A phenylalanine near the end of a helix is the landmark of this site, a large greasy ring in a neighbourhood of acidic and basic side chains. It belongs to the target, a DUF7674 domain-containing protein from Desulfosporosinus acidiphilus, and the binder is a nanobody. Every structure and binding effect here comes from computation, not experiment.

The target, possibly one domain of the full protein: MNSFVVNLLKSHGNEELKNRIFSFYEGMATSDDDDIRNVLQVTLLEYLGDDKEILNTAYRYMGIYTKRQSDEIERFLGRK

The starting nanobody: QVQLVESGGGLVQAGGTLKLSCAASGSSKGIIARAWYRQAPGKQRELVASIFLAGRTDYADSVKGRFTISKDNAENTLYLRMNSLKPEDTAVYYCKALKRVRHYLEFYWGQGTQVTVSS

Here is the predicted structure of the unmutated complex.
Amino acid sequence: MNSFVVNLLKSHGNEELKNRIFSFYEGMATSDDDDIRNVLQVTLLEYLGDDKEILNTAYRYMGIYTKRQSDEIERFLGRK
Amino acid sequence: QVQLVESGGGLVQAGGTLKLSCAASGSSKGIIARAWYRQAPGKQRELVASIFLAGRTDYADSVKGRFTISKDNAENTLYLRMNSLKPEDTAVYYCKALKRVRHYLEFYWGQGTQVTVSS
Repeated sequence: MNSFVVNLLKSHGNEELKNRIFSFYEGMATSDDDDIRNVLQVTLLEYLGDDKEILNTAYRYMGIYTKRQSDEIERFLGRK
Repeated sequence: QVQLVESGGGLVQAGGTLKLSCAASGSSKGIIARAWYRQAPGKQRELVASIFLAGRTDYADSVKGRFTISKDNAENTLYLRMNSLKPEDTAVYYCKALKRVRHYLEFYWGQGTQVTVSS
């Protein structure tokens, strides 16, 4: 999952697939289910922030809640 | 809502070992990550080590191979085992927690514990 999304973000095109993936992330970010939010926050967003250029690209597709949670993780880790 | 209390700091000679503890109390449900930061005199706080709920750890380059972050599931306690201590490790060490509150993530800081490494 994580390497697939990173490779997709490196590629040109595939805009509809990128939008679908990050729409799914936004659904996770707003979920009332702790397990779903844990998957997003603890695995997907933490990993996505390993590379600043990839994260910057991802920001173009993130919904508002995904973006807020990514920002807080980056601040927690001292990357911002 | 979360209170973090560090302990285990002190004076130690270079080459020595210390183990820091950070006990979490209050509403600790929802903590998804914990970290150790440090602040040396005249410097900004810097990340030393972090551990996420799923177990992924990361370390500052300056402490890799010498420091180990860990947690105790039963006691809500975070640890930092510091081996091969150097005078450059002298700092106030802070515990930090990242907690999920609905759709938000919040930070909590401890008050800090002094570590002094003499040459």

Numbering runs sequentially along each chain, with no antibody scheme. That landmark is the target's Phe76, and the binder surrounds it with Ala33 and Ala35 from CDR1 and Lys96, Leu98 and Phe107 from CDR3, while framework Tyr37 hydrogen-bonds to its backbone. CDR2 faces the target's Val42, Glu46 and Asp50. Mutations are always in the binder, and each trial is built on and compared with the current lead, initially this starting design.

Trial 1 is p.Arg56Leu. This CDR2 arginine lies against the target's Glu46 and forms salt bridges with Glu46 and Asp50. The predicted effect is strongly negative. The model finds no reliable binding arrangement, probably because leucine offers those carboxylates neither charge nor hydrogen bonds.

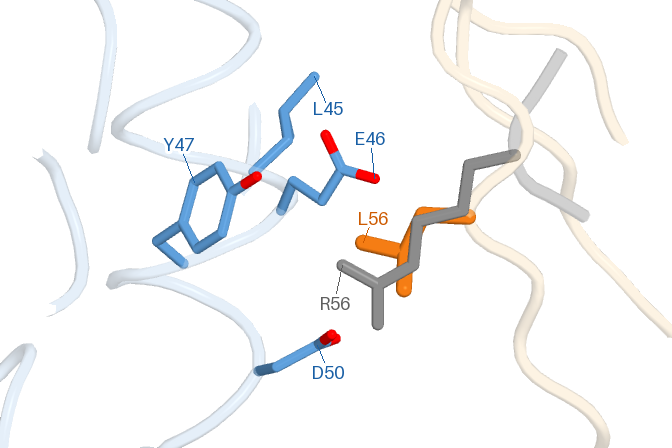
p.Arg56Leu near the target's Glu46, Tyr47 and Asp50, with the old side chain gray, the new one orange and target residues blue. Only one of the repeated predictions is pictured each time, with dashes for its possible hydrogen bonds; the discussion ignores those that don't recur across predictions.

Trial 2 combines p.Leu53Met + p.Phe107Ser. Leu53 rests on the target's Val42, and Phe107 on its Glu72, Arg75 and Phe76. The pair is predicted to be harmless, with no real gain, so the current lead stays. Methionine keeps the Val42 contact, serine only grazes Glu72 and Phe76, and the binder's Phe52 loses touch with Ile73. The ring at 107 appears dispensable.

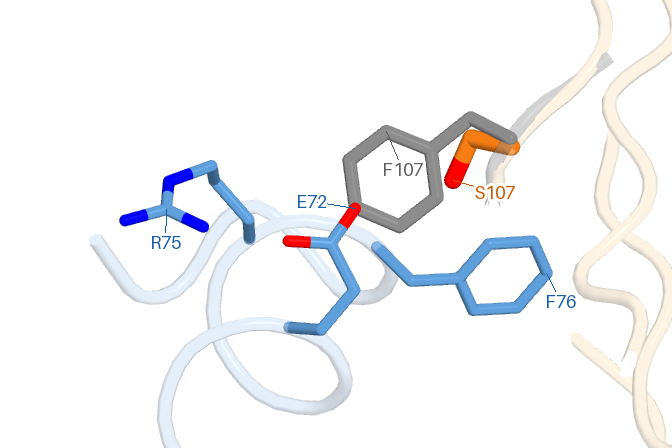
p.Phe107Ser beside the target's Glu72, Arg75 and Phe76.

Trial 3 makes two CDR2 mutations, p.Ser50Leu + p.Phe52Tyr. Ser50 just brushes the target's Leu77, while Phe52 spreads across Val42, Glu46, Ile73, Phe76 and Leu77. Together they are expected to hurt badly. With no trustworthy complex to inspect, one guess is that the added bulk crowds this largely hydrophobic patch.

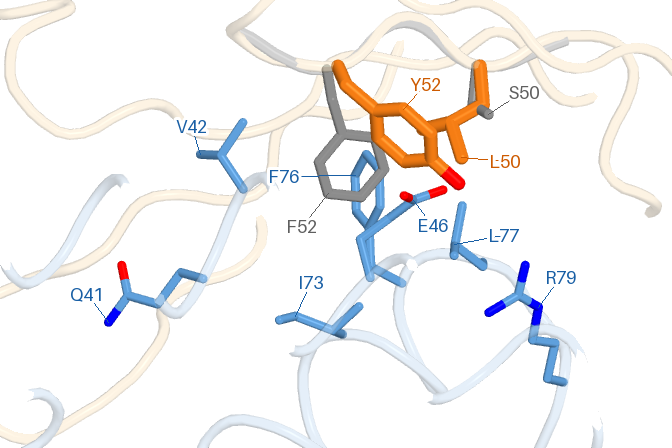
p.Ser50Leu + p.Phe52Tyr laid onto the earlier pose, near the target's Val42, Glu46, Ile73, Phe76 and Leu77.

Trial 4 tests p.Arg100Pro + p.Phe107Asn in CDR3. Arg100 makes a salt bridge with the target's Asp34, hydrogen-bonds to Asn38 and Gln41 and leans on Arg37; Phe107 covers Glu72, Arg75 and Phe76. The result is a predicted loss, and the binder's placement becomes uncertain. Proline cannot supply arginine's polar contacts and may distort the loop, though asparagine could share the blame.

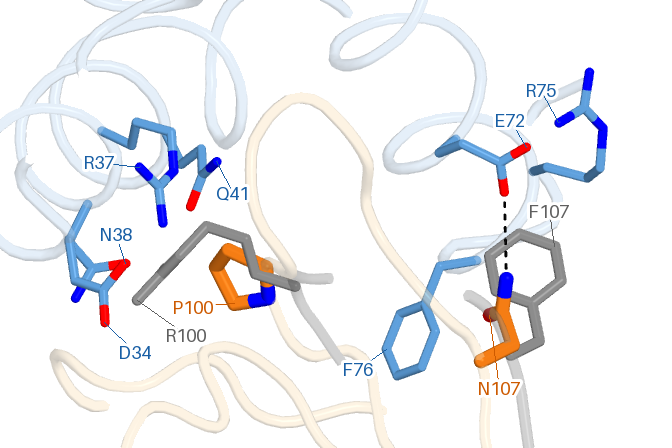
p.Arg100Pro + p.Phe107Asn with the target's Asp34, Asn38, Gln41, Glu72 and Phe76.

In trial 5, p.Leu98Trp replaces a leucine that sits against the target's Phe76. This variant is less likely to bind, by the model, and has no convincing pose. Tryptophan may simply be too large for the space beside that ring.

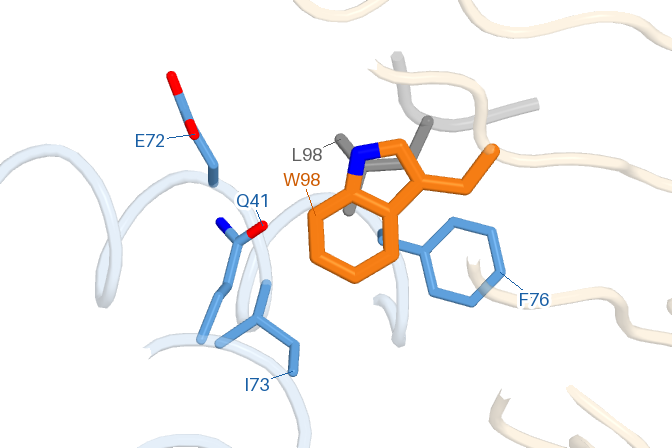
p.Leu98Trp near the target's Gln41, Glu72, Ile73 and Phe76.

Trial 6 is p.Lys96Val + p.Leu98Tyr. Both original residues contact the target's Phe76, and Lys96 also hydrogen-bonds to the backbone of Arg75. The combination is predicted to be very harmful. No dependable structure emerges, but valine cannot make that hydrogen bond and tyrosine again brings bulk to position 98, so either could be responsible.

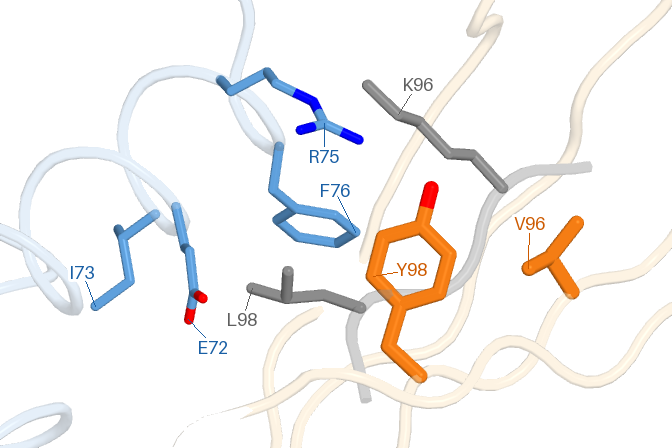
p.Lys96Val + p.Leu98Tyr beside the target's Arg75 and Phe76.

Trial 7 introduces p.Leu105Arg where a CDR3 leucine nestles against the target's Glu72 and Ile73. A large predicted loss follows, with the docking unresolved. Although a glutamate is nearby, the position probably needs a compact hydrophobic group against Ile73, where a long charged chain would fit poorly.

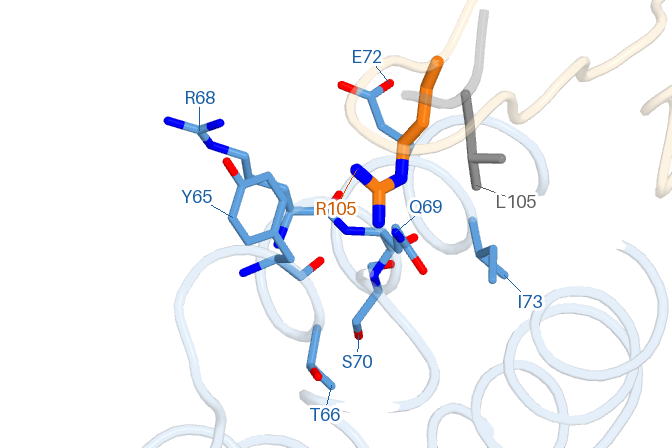
p.Leu105Arg laid onto the earlier pose, near the target's Gln69, Glu72 and Ile73.

Trial 8 pairs p.Arg56Leu + p.Arg102Lys. Arg56 bridges to the target's Glu46 and Asp50, whereas Arg102 only skims Arg37. The predicted effect is sharply negative, again without a credible complex. Leucine at 56 did as much alone, so we learn little about the lysine except that it offers no rescue.

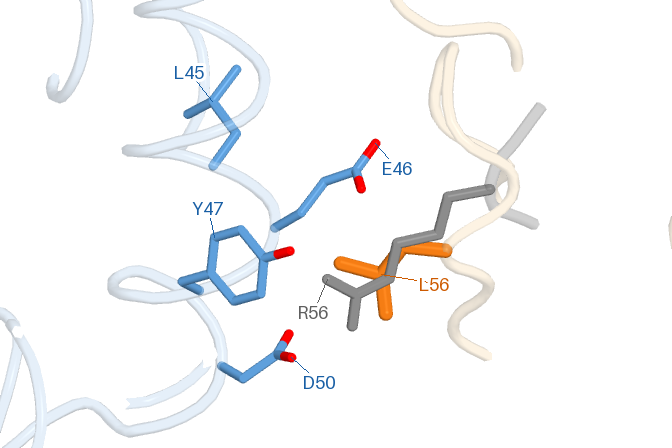
p.Arg56Leu near the target's Leu45, Glu46, Tyr47 and Asp50.

Trial 9 brings p.Phe52Val + p.Tyr104Ile. Phe52 covers the target's patch from Val42 to Leu77, and Tyr104 makes a glancing contact with Arg68. By the model, this design is much less likely to bind, and its orientation is unclear. Valine is hydrophobic but probably too short to replace the ring; the isoleucine's share is unknown.

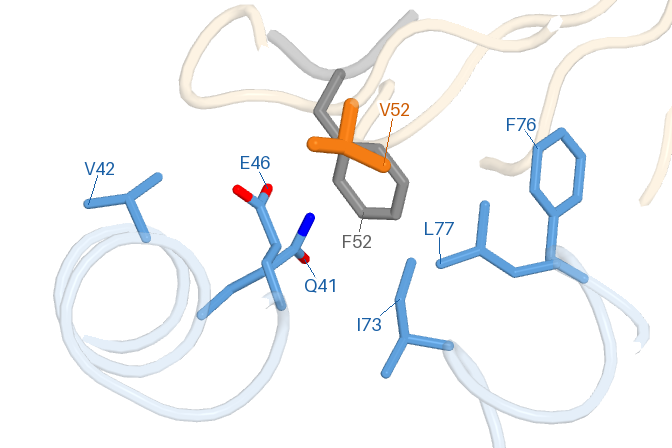
p.Phe52Val facing the target's Val42, Glu46, Ile73, Phe76 and Leu77.

Trial 10 makes p.Ala35Gly + p.Leu105Ile. Ala35 touches the target's Phe76, and Leu105 touches Glu72 and Ile73. These mutations are expected to hurt greatly, and the model cannot place the binder with confidence. Glycine removes a methyl group and loosens the backbone, while isoleucine branches earlier than leucine. Either might spoil a close fit.

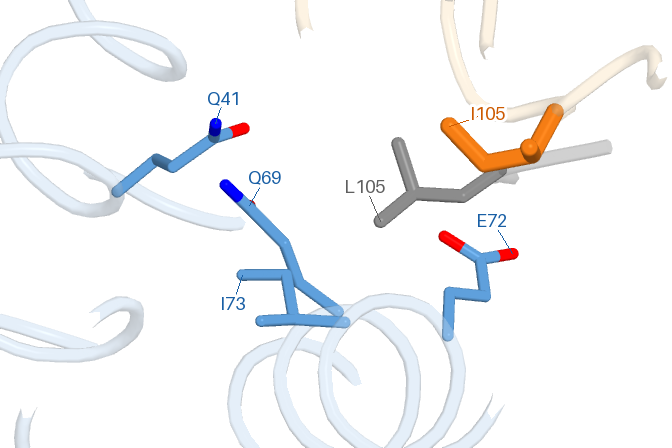
p.Leu105Ile near the target's Gln41, Gln69, Glu72 and Ile73.

Trial 11 tries p.Ser50Thr + p.Phe52Ala, changing the serine at the edge of the target's Leu77 and the ring lying across the adjoining patch. The pair is predicted to be harmful and yields no settled pose. Alanine would leave much of that surface uncovered, which threonine's extra methyl seems unlikely to repair.

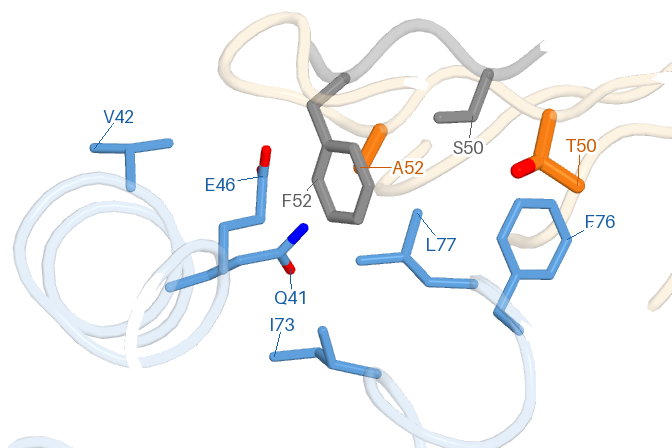
p.Ser50Thr + p.Phe52Ala opposite the target's Val42, Ile73, Phe76 and Leu77.

Trial 12 is p.Arg56Tyr + p.Phe107Thr, replacing the partner of the target's Glu46 and Asp50 and the ring over Glu72, Arg75 and Phe76. The predicted loss is large, and no reliable interface remains. Tyrosine can hydrogen-bond but, like leucine, lacks a positive charge. That is a plausible cause, though threonine is not tested separately.

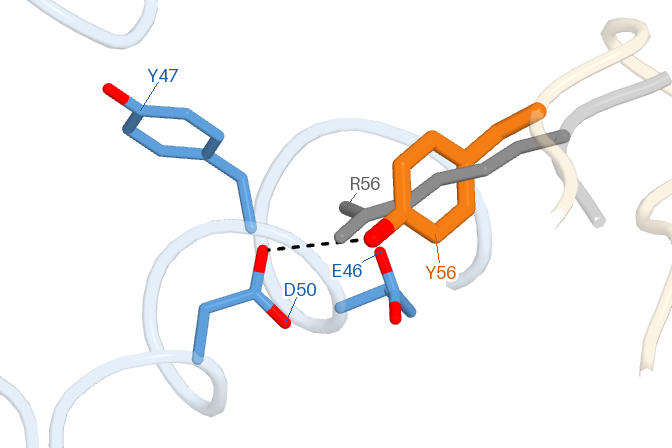
p.Arg56Tyr beside the target's Glu46, Tyr47 and Asp50.

Trial 13 makes p.Phe107Gln alone, at the same ring over the target's Glu72, Arg75 and Phe76. It is expected to help and becomes the current lead. Glutamine stays against Phe76 while hydrogen-bonding to both the side chain and the backbone of Glu72, and the binder's Arg102 picks up a salt bridge with Asp32. Glutamine seems to suit this border between greasy and polar surface, with an amide that phenylalanine lacks and more reach than serine.

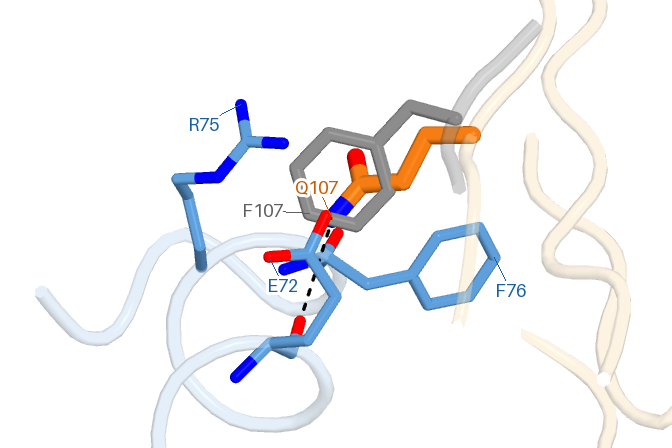
p.Phe107Gln with the target's Glu72, Arg75 and Phe76.

Trial 14 applies p.Phe52Gly to the new lead, in which Phe52 lies against the target's Glu46 and Leu77. The predicted effect is heavily negative. Glycine scarcely reaches Glu46, and the interface shifts. The binder's Ile32 and Leu53 gain contacts around the target's Asn38, Gln41 and Val42, but Tyr37 loses its hydrogen bond to Gly78, His103 its bond to Gln69, and Leu105 its contact with Ile73. The ring apparently helps seat the whole binder.

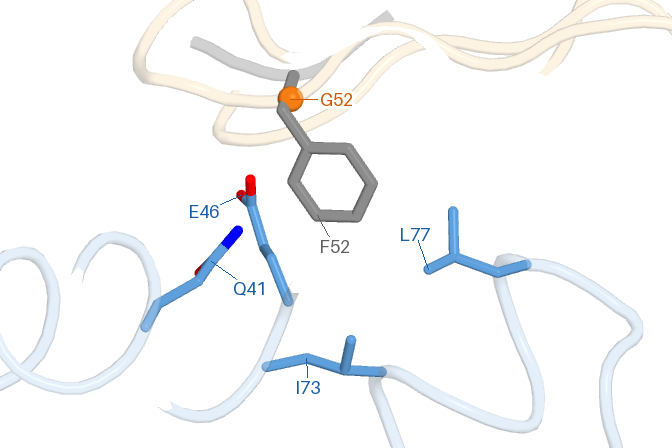
p.Phe52Gly near the target's Gln41, Glu46, Ile73 and Leu77.

Trial 15 combines p.Ala33Leu + p.Leu98Tyr. Both original side chains meet the target's Phe76, and Leu98 now also meets Ile73. The variant is far less likely to bind, by the model, which offers no firm pose. Enlarging both residues probably leaves too little room for Phe76.

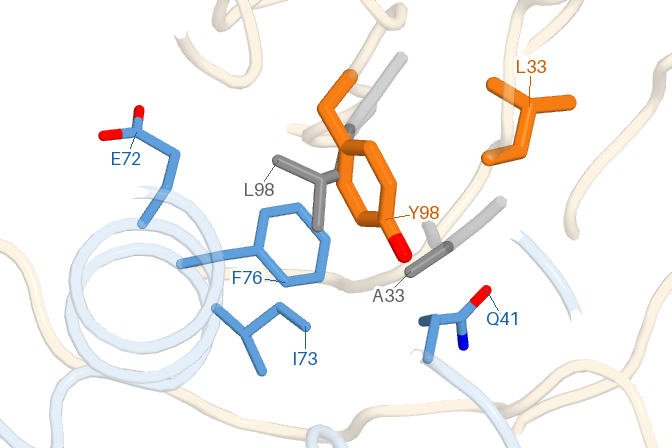
p.Ala33Leu + p.Leu98Tyr laid onto the earlier pose, near the target's Ile73 and Phe76.

Trial 16 is p.Asp58Lys + p.Arg102His. Asp58 has no consistent partner, although it began near the target's like-charged Glu46. Arg102 has its salt bridge to Asp32 and a backbone hydrogen bond to Arg37. The outcome is a predicted gain, and both mutations join the current lead.

Lys58 forms salt bridges with the target's Glu46 and Asp50, despite the nearby positive Arg79. His102 keeps the backbone bond but gives up the salt bridge, and the binder's Phe52 and Leu53 regain contact with Phe76 and Val42, respectively. Reversing the charge beside an acidic patch is the likeliest explanation, but neither mutation is tested alone.

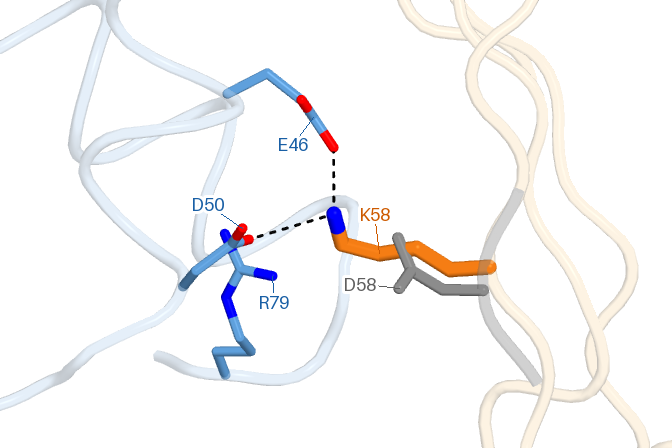
p.Asp58Lys near the target's Glu46, Asp50 and Arg79.

Trial 17 tests p.Leu53Asn + p.Ala54Ser. Leu53 rests on the target's Val42, which Ala54 only grazes. The pair is predicted to be helpful, so it too is carried forward. Both new residues touch Val42 only lightly. Elsewhere, the binder's Arg100 settles against Asn38 and Gln41 and Leu105 against Gln41, while Leu98 leaves Ile73. The local contacts do not explain the gain; a small repositioning of the binder might.

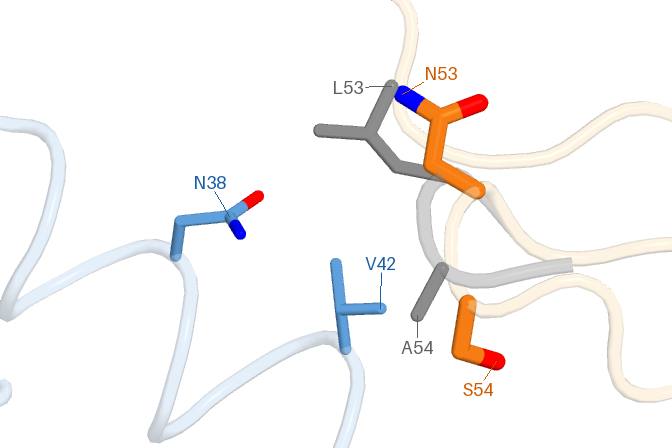
p.Leu53Asn + p.Ala54Ser beside the target's Asn38 and Val42.

Trial 18 makes p.Arg100Gln + p.His103Tyr. Arg100 holds the target's Asp34, Asn38 and Gln41, while His103 lies on Tyr65 and hydrogen-bonds through its backbone to Gln69. This pair is expected to hurt, and the current lead stays.

New contacts do form. Gln100 hydrogen-bonds to the target's Arg37, Gln41 and the backbone of Asp34, and Tyr103 keeps histidine's contacts while reaching Thr30 and Asp32. But the Asp34 salt bridge disappears, as does the one between the binder's Lys58 and Glu46. The added hydrogen bonds may not repay those losses, though the two mutations cannot be judged separately.

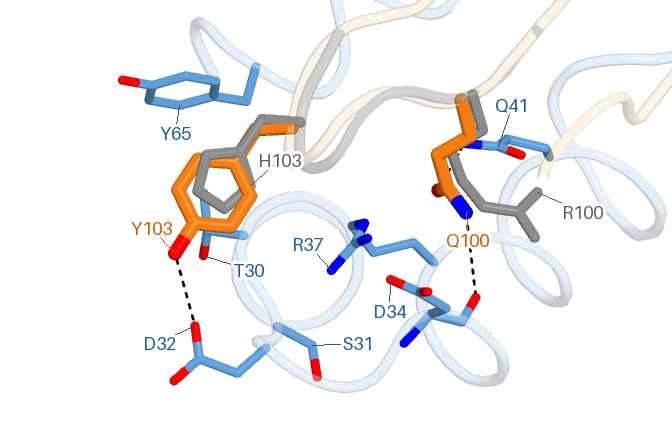
p.Arg100Gln + p.His103Tyr with the target's Thr30, Asp32, Asp34, Arg37, Gln41 and Tyr65.

The best design overall is the one from trial 17, carrying p.Leu53Asn + p.Ala54Ser + p.Asp58Lys + p.Arg102His + p.Phe107Gln. It is far more likely to bind than the start, by the model, and its interface is predicted with confidence.

Its sequence: QVQLVESGGGLVQAGGTLKLSCAASGSSKGIIARAWYRQAPGKQRELVASIFNSGRTKYADSVKGRFTISKDNAENTLYLRMNSLKPEDTAVYYCKALKRVHHYLEQYWGQGTQVTVSS

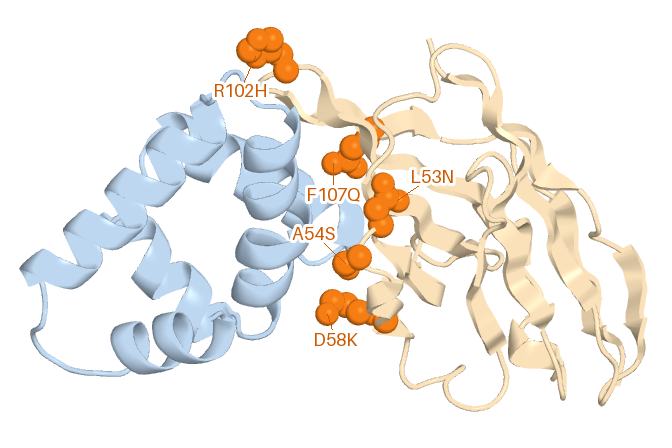
The whole final complex, with the target pale blue, the binder pale orange and side chains that differ from the start as orange spheres.

For this target, the predictions favor a snug hydrophobic centre with matched polar groups around it. The target's Phe76 is enclosed by the binder's small Ala33 and Ala35, with Leu98 and Lys96 alongside and Tyr37 bonding to the backbone. Phenylalanine at binder position 52 covers the neighbouring Val42 and Leu77, and leucine at 105 covers Ile73. At the rim, the predictions favor positive side chains at 56 and probably 58 for the target's Glu46 and Asp50, probably arginine at 100 for Asp34, and glutamine at 107 for Glu72. Binder positions 53, 54 and 102 look more forgiving. The changes to avoid are shrinking Phe52, putting large aromatics at 98, placing a charge at 105 and stripping the positive charge from 56.